# Editing a minibinder against bacterial E2 family protein E

The target was E2 family protein E from bacteria, or possibly one domain of it.

Target sequence: MEYLNAKAPGHQVTTEGGVICVLVPSYPLPKGFDREDCDLLVRLAPGYPDVPPDMWWFDPPVRRIDGVVIPATESREGHLGRQWQRWSRHFTAGQWRSGIDSLQSYFALIRNELLKAAPGAS

The binder was a helical miniprotein of 77 residues.

Starting sequence: QEALEKAAEELAKKFAGDYPALLRNGLVFMEDNDFTEEQLDEFAIRFMKEKKEGGEKAAIAAFPDIVLKLYEEQKRQ

This is the structural model for those sequences.
Amino acid sequence: MEYLNAKAPGHQVTTEGGVICVLVPSYPLPKGFDREDCDLLVRLAPGYPDVPPDMWWFDPPVRRIDGVVIPATESREGHLGRQWQRWSRHFTAGQWRSGIDSLQSYFALIRNELLKAAPGAS
Amino acid sequence: QEALEKAAEELAKKFAGDYPALLRNGLVFMEDNDFTEEQLDEFAIRFMKEKKEGGEKAAIAAFPDIVLKLYEEQKRQ
Repeated sequence: MEYLNAKAPGHQVTTEGGVICVLVPSYPLPKGFDREDCDLLVRLAPGYPDVPPDMWWFDPPVRRIDGVVIPATESREGHLGRQWQRWSRHFTAGQWRSGIDSLQSYFALIRNELLKAAPGAS
Repeated sequence: QEALEKAAEELAKKFAGDYPALLRNGLVFMEDNDFTEEQLDEFAIRFMKEKKEGGEKAAIAAFPDIVLKLYEEQKRQ
């Protein structure tokens, strides 16, 4: 949680159905999307950090400004009384290192996926 | 600068053969060393381009140079 206090001071932590929900309001998006920001939700299972997170959620939905569909973002889910666009990315065996990877490295993954999804990005 | 380069080389060795881990943990390393959000985004873009053009091993080998170039670009401002 110390990382979130420094990086995202407006973040909110709550519990829903035994899962820790981390909400980052107005998360800044890179260029190339239809918004400058949106709310970001990350959910941490009881086995975290031994069990990696493998999804995150945006509300409102994040779309490319050029209209090209972003893979694995078609699902919508209800969490915390809101409807969210789900992004699904799964680690292969051994990719997540529980003694090294953390919420900080997971936010880095989220950022990388956004940069990769943006139009004109590498 | 020399200390930063050595630390970046050690990180690339730590994650040798694991490009995705170096990408995300390299960003953690840079963030912990006070690189700006713009530099973090630019690193990710350059590192992914290296992987696309030369493969994972080439990108991992280029990791310390990419970090140093971004550090030097900031110092000139």

The site centred on the target helix running from Q104 to K116, flanked by a loop bearing Q95, R97, I100 and D101 and by helical residues Y3 and K7. All structures and outcomes here were computed, and none was tested at the bench. Each trial was compared with the incumbent, the best design so far.

## Trial 1: K14->R + F15->Y + V28->A + Q74->N

In binder helix 1, F15 rested against target R97 and I100, which K14 only grazed. V28 in helix 2 lay against target Q104 and S105, while Q74 in helix 4 had no lasting contact. The edits were expected to hurt badly, and the binder could not be placed reliably. Alanine may have left a gap against the target helix.

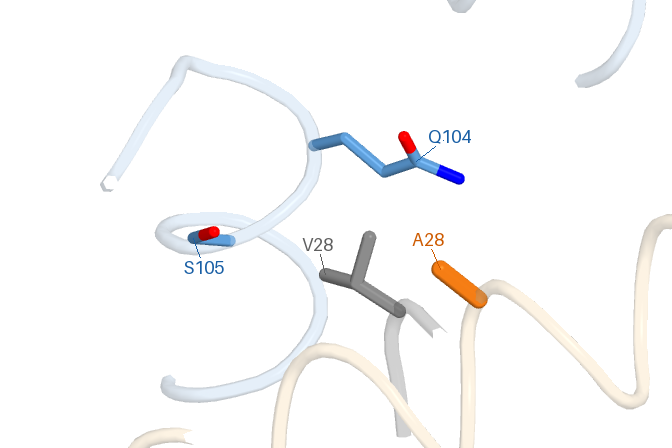
V28->A beside target Q104 and S105, with the old side chain gray, the new one orange and target residues blue. In every panel, a dashed line is a polar contact in that particular model; the text goes by what most predictions agree on, which may be fewer bonds.

## Trial 2: F15->M + D32->F + K49->Q

Binder F15 leaned on the target loop, D32 in helix 2 hydrogen-bonded to target Q104, and K49 in helix 3 brushed target S122. This set was expected to hurt severely. M15 touched target I100 and made a backbone hydrogen bond with R97, but F32 and Q49 found no partner, and binder E31 left target Y3. Weakening the polar contacts of helix 2 probably contributed.

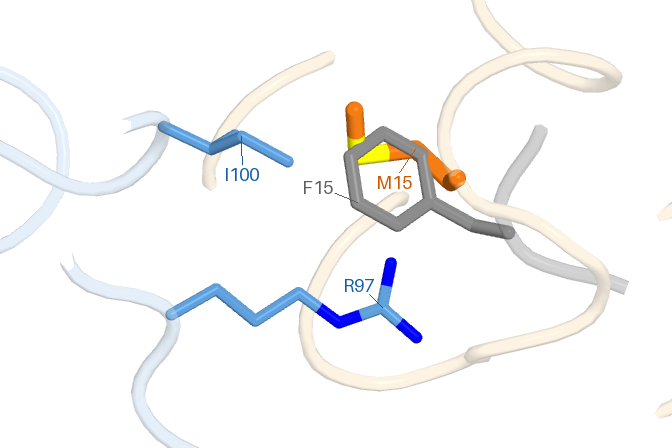
F15->M with target R97 and I100.

## Trial 3: N25->A + V28->A + D32->E + M48->I

Along binder helix 2, N25 hydrogen-bonded to target D101, and V28 and D32 met target Q104. M48 in helix 3 lay against target K116. The combination was expected to hurt greatly, leaving no dependable pose. The alanines removed a polar group and packing bulk, though no single edit could be blamed.

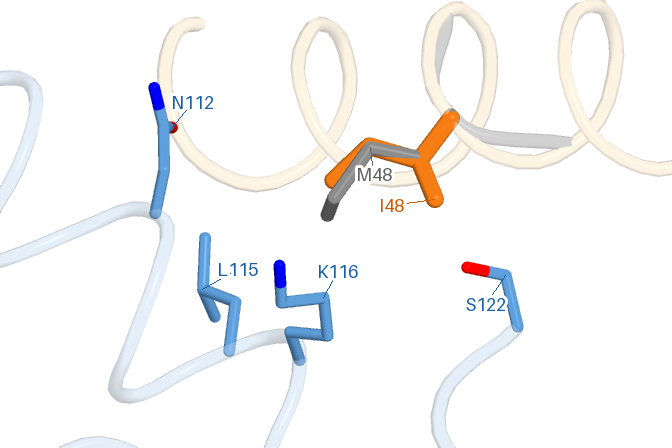
M48->I overlaid on the earlier pose, near target N112, L115 and K116.

## Trial 4: K14->H + R24->A + E37->Y

R24 in binder helix 2 formed a salt bridge with target D101, hydrogen-bonded to the Q95 backbone and touched S105. Binder K14 was peripheral, and E37 in helix 3 had no stable partner. These changes were expected to hurt badly. Placement became uncertain, plausibly because alanine had neither the reach nor the charge to hold the target loop.

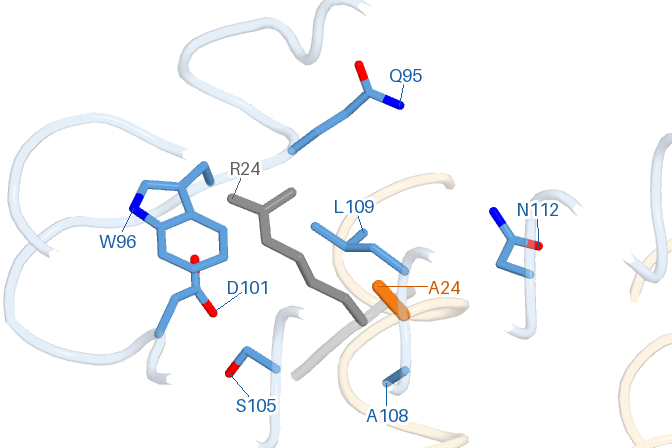
R24->A facing target Q95, D101 and S105.

## Trial 5: N25->L + D41->Y + K49->H

D41 in binder helix 3 paired with target R111 and touched L115. Binder N25 bonded to target D101, and K49 skimmed target S122. The trio was expected to hurt. L25 settled against target I100, while Y41 bonded to the target's P28 backbone and contacted L29, P30, R111 and L115. New salt bridges joined binder E31 to target R111 and binder D34 to target K7. Apparently these gains did not repay the polar pairings given up.

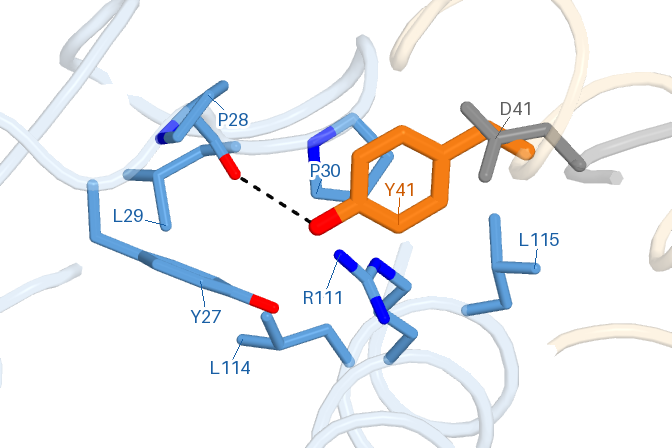
D41->Y among target P28, L29, P30, R111 and L115.

## Trial 6: E37->D + Q39->E + A44->S

All three sat in binder helix 3, where E37 and Q39 made no persistent contact and A44 just reached target N112 and L115. The edits were expected to help, and the variant became the incumbent. D37 formed a salt bridge with target K7, S44 hydrogen-bonded to target N112, and E39 stayed free. The likely gain came from short polar side chains finding partners without displacing existing ones.

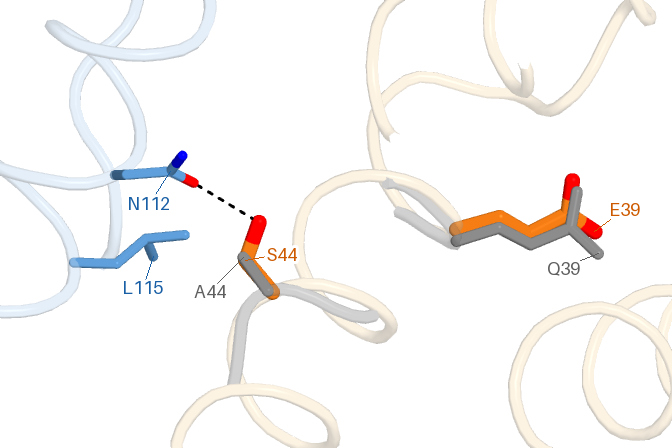
A44->S and Q39->E, with target N112 and L115.

## Trial 7: K14->F + L27->M + V28->S

In binder helix 2, L27 sat against target A108 and V28 against target Q104 and S105. Binder K14 lay at the edge of the target loop. Replacing them was expected to hurt heavily, and no convincing pose emerged. Serine, like alanine, may have been too small to stand in for valine.

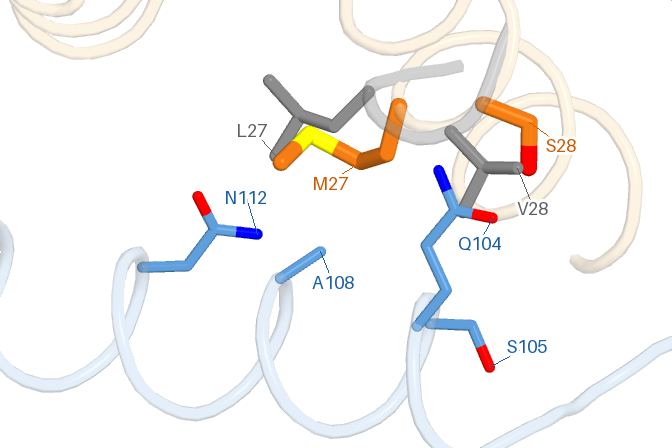
V28->S and L27->M overlaid on the earlier pose, near target Q104, S105 and A108.

## Trial 8: L23->V + E31->H

Also in binder helix 2, L23 touched target N112, while E31 hydrogen-bonded to target Y3 and Q104 and paired with K7. The pair was expected to hurt badly. V23 still reached N112, and H31 still touched K7 and bonded to Q104. However, the salt bridge and Y3 contacts vanished, as did the bond from binder D32 to Q104. Histidine seemed a poor substitute for the carboxylate in this network.

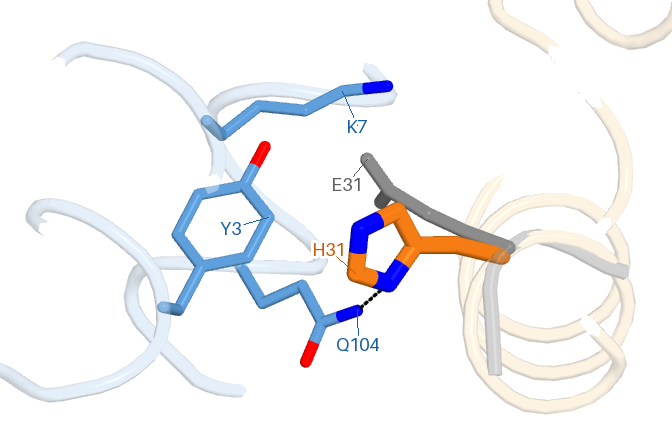
E31->H with target Y3, K7 and Q104.

## Trial 9: N25->M + E31->K + D41->K

Binder E31 and D41 paired with target K7 and R111, respectively, and binder N25 bonded to target D101. The substitutions were expected to hurt severely. The binder had no trustworthy placement, probably in part because lysines now faced positive target residues.

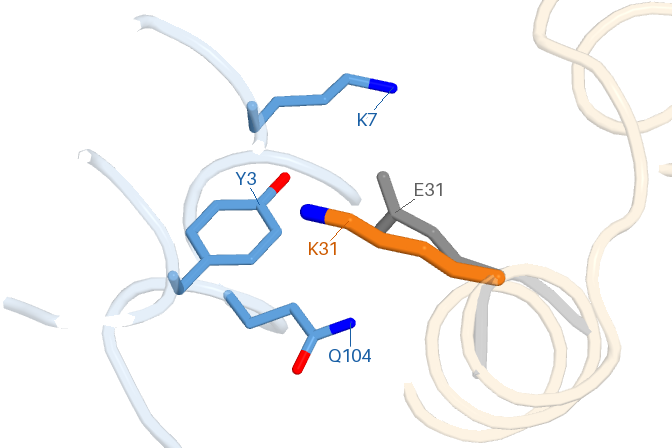
E31->K overlaid on the earlier pose, near target Y3, K7 and Q104.

## Trial 10: F15->Y + R24->D + D37->P + S44->N

Binder F15 and R24 held the target loop, while D37 and S44 engaged target K7 and N112. Together the edits were expected to hurt greatly, with the pose unresolved. Aspartate could have repelled target D101, and proline could have distorted binder helix 3.

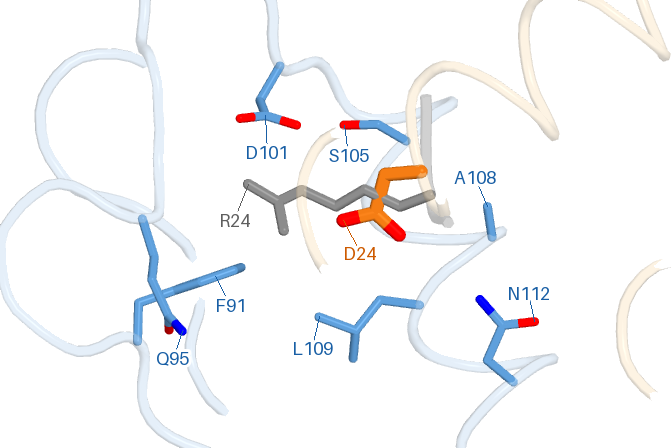
R24->D overlaid on the earlier pose, near target Q95, D101 and S105.

## Trial 11: R24->Q + D41->I

Binder R24 and D41 formed salt bridges with target D101 and R111, respectively. Neutralizing both was expected to hurt badly. No reliable complex resulted, suggesting that one or both charge pairs helped orient the binder.

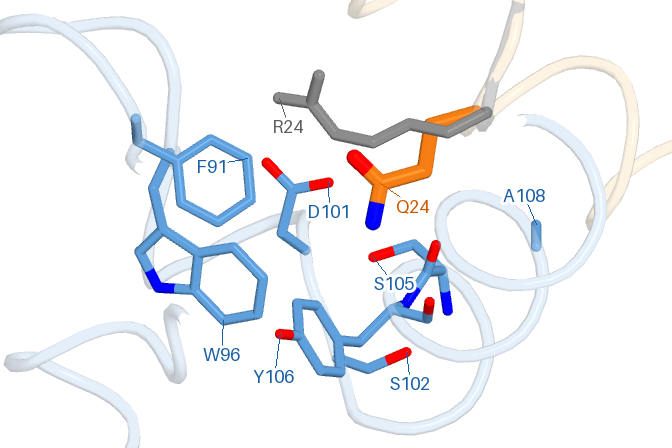
R24->Q overlaid on the earlier pose, near target F91, D101 and S105.

## Trial 12: D41->Y + K52->S

In binder helix 3, D41 met target R111 and L115, and K52 hydrogen-bonded to the backbone of target S122. This variant was expected to hurt severely and could not be positioned with confidence. Y41 had allowed a pose in trial 5, so the accompanying changes probably mattered too.

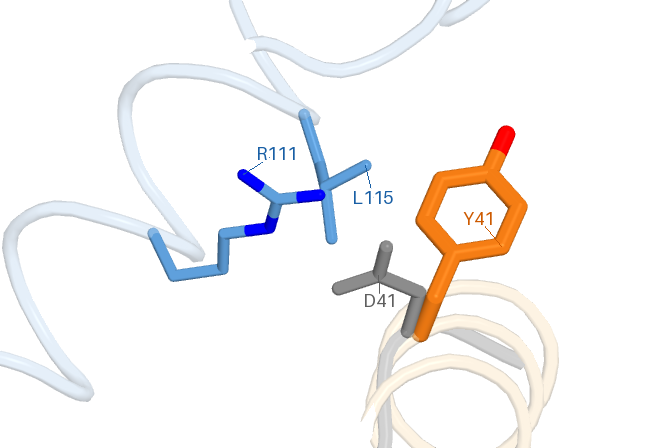
D41->Y overlaid on the earlier pose, near target R111 and L115.

## Trial 13: E31->Y + D32->R + D37->Q

Binder E31 and D37 both paired with target K7, and D32 bonded to target Q104. Exchanging these acids was expected to hurt. Y31 lay against target Y3 and K7, R32 scarcely reached target Q104, and Q37 touched target R111. Packing apparently made up for only part of the lost salt bridges and hydrogen bonds.

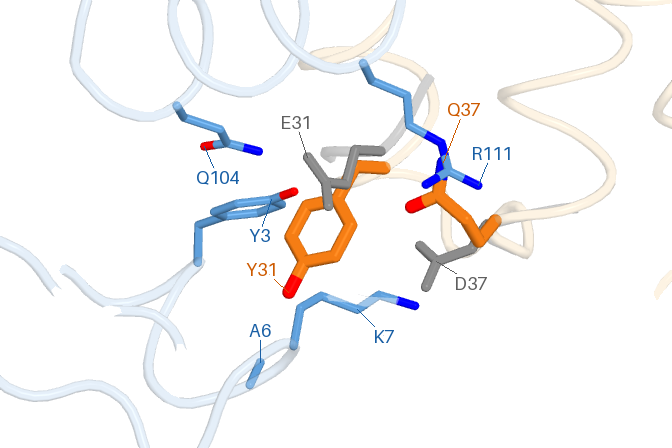
E31->Y and D37->Q with target Y3, K7, Q104 and R111.

## Trial 14: Q1->S + G54->S

Neither Q1, at the binder's N terminus, nor G54 in helix 3 had a lasting target contact. The two serines were expected to help and were carried forward. Neither engaged the target, so the contacts did not explain the gain.

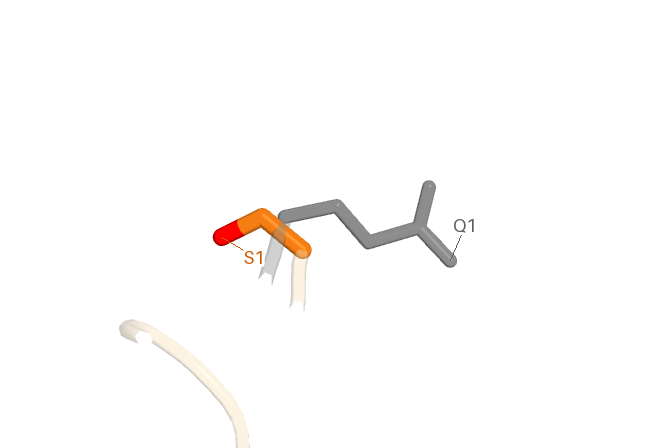
Q1->S, with no target residue close enough to draw.

## Trial 15: N25->Q + M48->Q

Binder N25 hydrogen-bonded to target D101, and M48 rested on target K116. The glutamines were expected to make little difference, so the incumbent stayed. Q25 preserved the bond, while Q48 bonded to the backbone of target N112. Despite added contacts elsewhere with target L109 and R111, trading packing for a hydrogen bond looked roughly even.

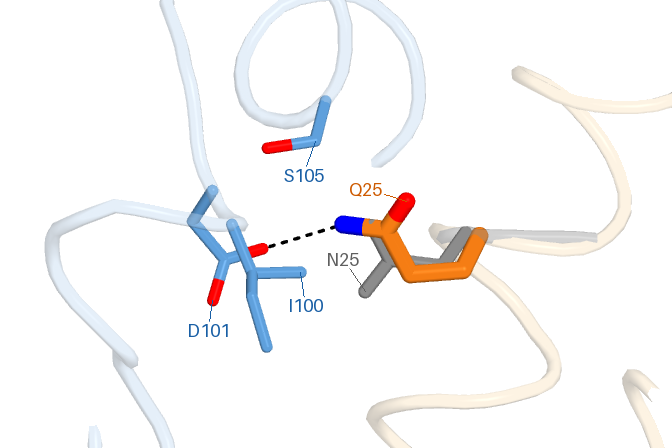
N25->Q with target I100, D101 and S105.

## Trial 16: P20->N + V28->Q + E31->K

Along binder helix 2, P20 grazed target Q95, V28 covered target Q104 and S105, and E31 engaged target Y3, K7 and Q104. The set was expected to hurt heavily, and the pose became doubtful. Lysine may have repelled K7, and glutamine may have fitted poorly where compact valine had sat.

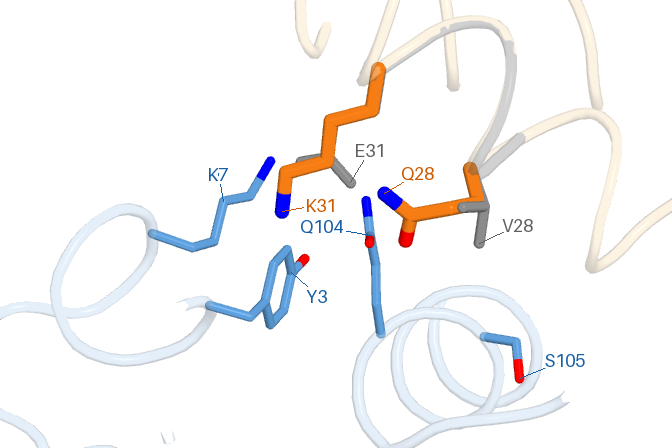
E31->K and V28->Q overlaid on the earlier pose, near target Y3, K7, Q104 and S105.

## Trial 17: D18->K + R24->S

D18, in a binder loop, paired with target R97, while binder R24 paired with target D101. Changing both was expected to hurt badly. No credible placement remained, probably because the binder no longer complemented the target loop's charges.

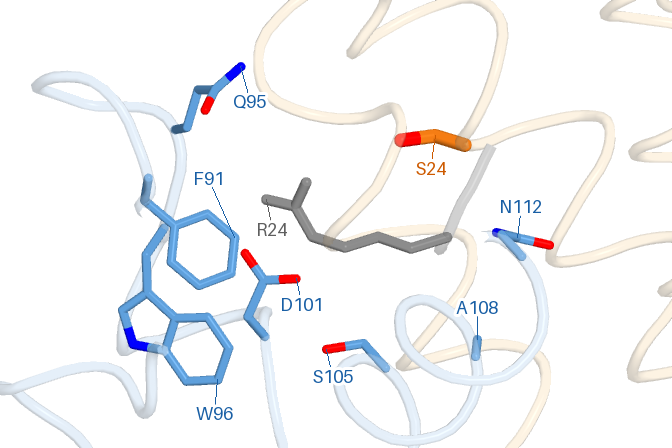
R24->S overlaid on the earlier pose, near target Q95, D101 and S105.

## Trial 18: N25->Q + L27->G + I45->R + M48->Q

Binder N25, L27 and M48 contacted target D101, A108 and K116, respectively, while I45 in helix 3 had no regular partner. These edits were expected to help, giving a new incumbent. The glutamines bonded as in trial 15, G27 made no stable contact, and R45 lay against target L115. Binder R24 exchanged its packing against target S105 for F91 and L109, and binder K52 lost its bond to target S122.

Since the glutamines alone had changed little, the gain pointed to G27, R45 or both, at least in their company. Arginine's long stem could cover leucine, and glycine may have let the helices settle differently.

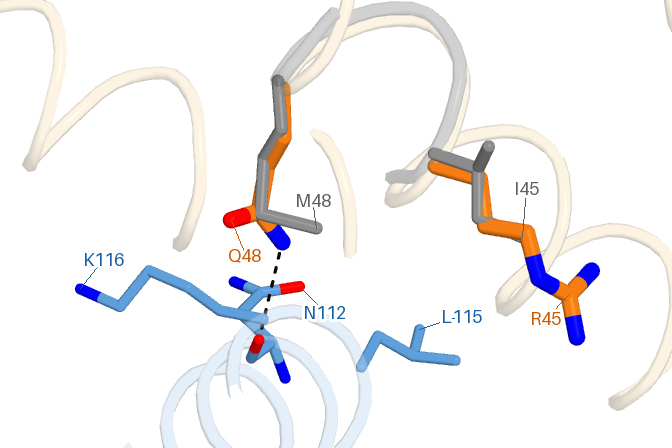
M48->Q and I45->R with target N112, L115 and K116.

## The final design and what the predictions favored

The best design came from trial 18 and included the edits of trials 6 and 14. Relative to the start, these changes were expected to help greatly, and the predicted interface was confident.

Final sequence: SEALEKAAEELAKKFAGDYPALLRQGGVFMEDNDFTDEELDEFSRRFQKEKKESGEKAAIAAFPDIVLKLYEEQKRQ

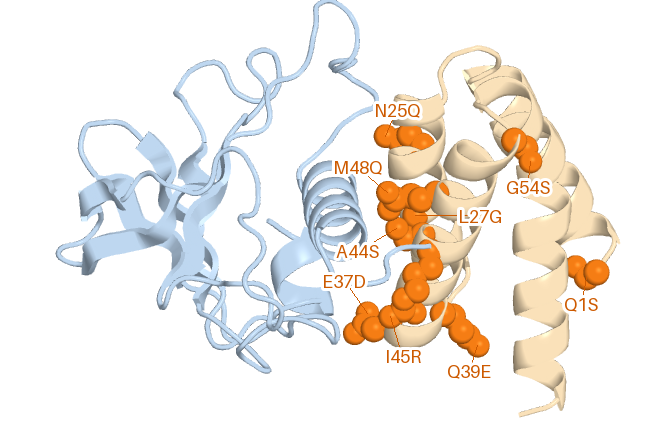
The final complex, with the target pale blue, the binder pale orange and side chains that differ from the start as orange spheres.

The predictions favored a binder that matched the target's charges: arginine at binder position 24 for target D101, and acids at 18 for target R97, at 31 and 37 for target K7, and at 37 and 41 for target R111. They also favored compact valine at 28 against the target helix, with an amide at 25, aspartate at 32 and serine at 44 hydrogen-bonding to target D101, Q104 and N112, respectively. Binder F15, L23 and R45 supplied packing around these.

Edits always came in groups, so individual roles remained inferences. Still, every variant that replaced binder F15, R24, V28, E31, D32 or D41 fared worse. The predictions argued against putting like charges face to face, resizing V28, or trading paired acids for aromatic or hydrophobic bulk.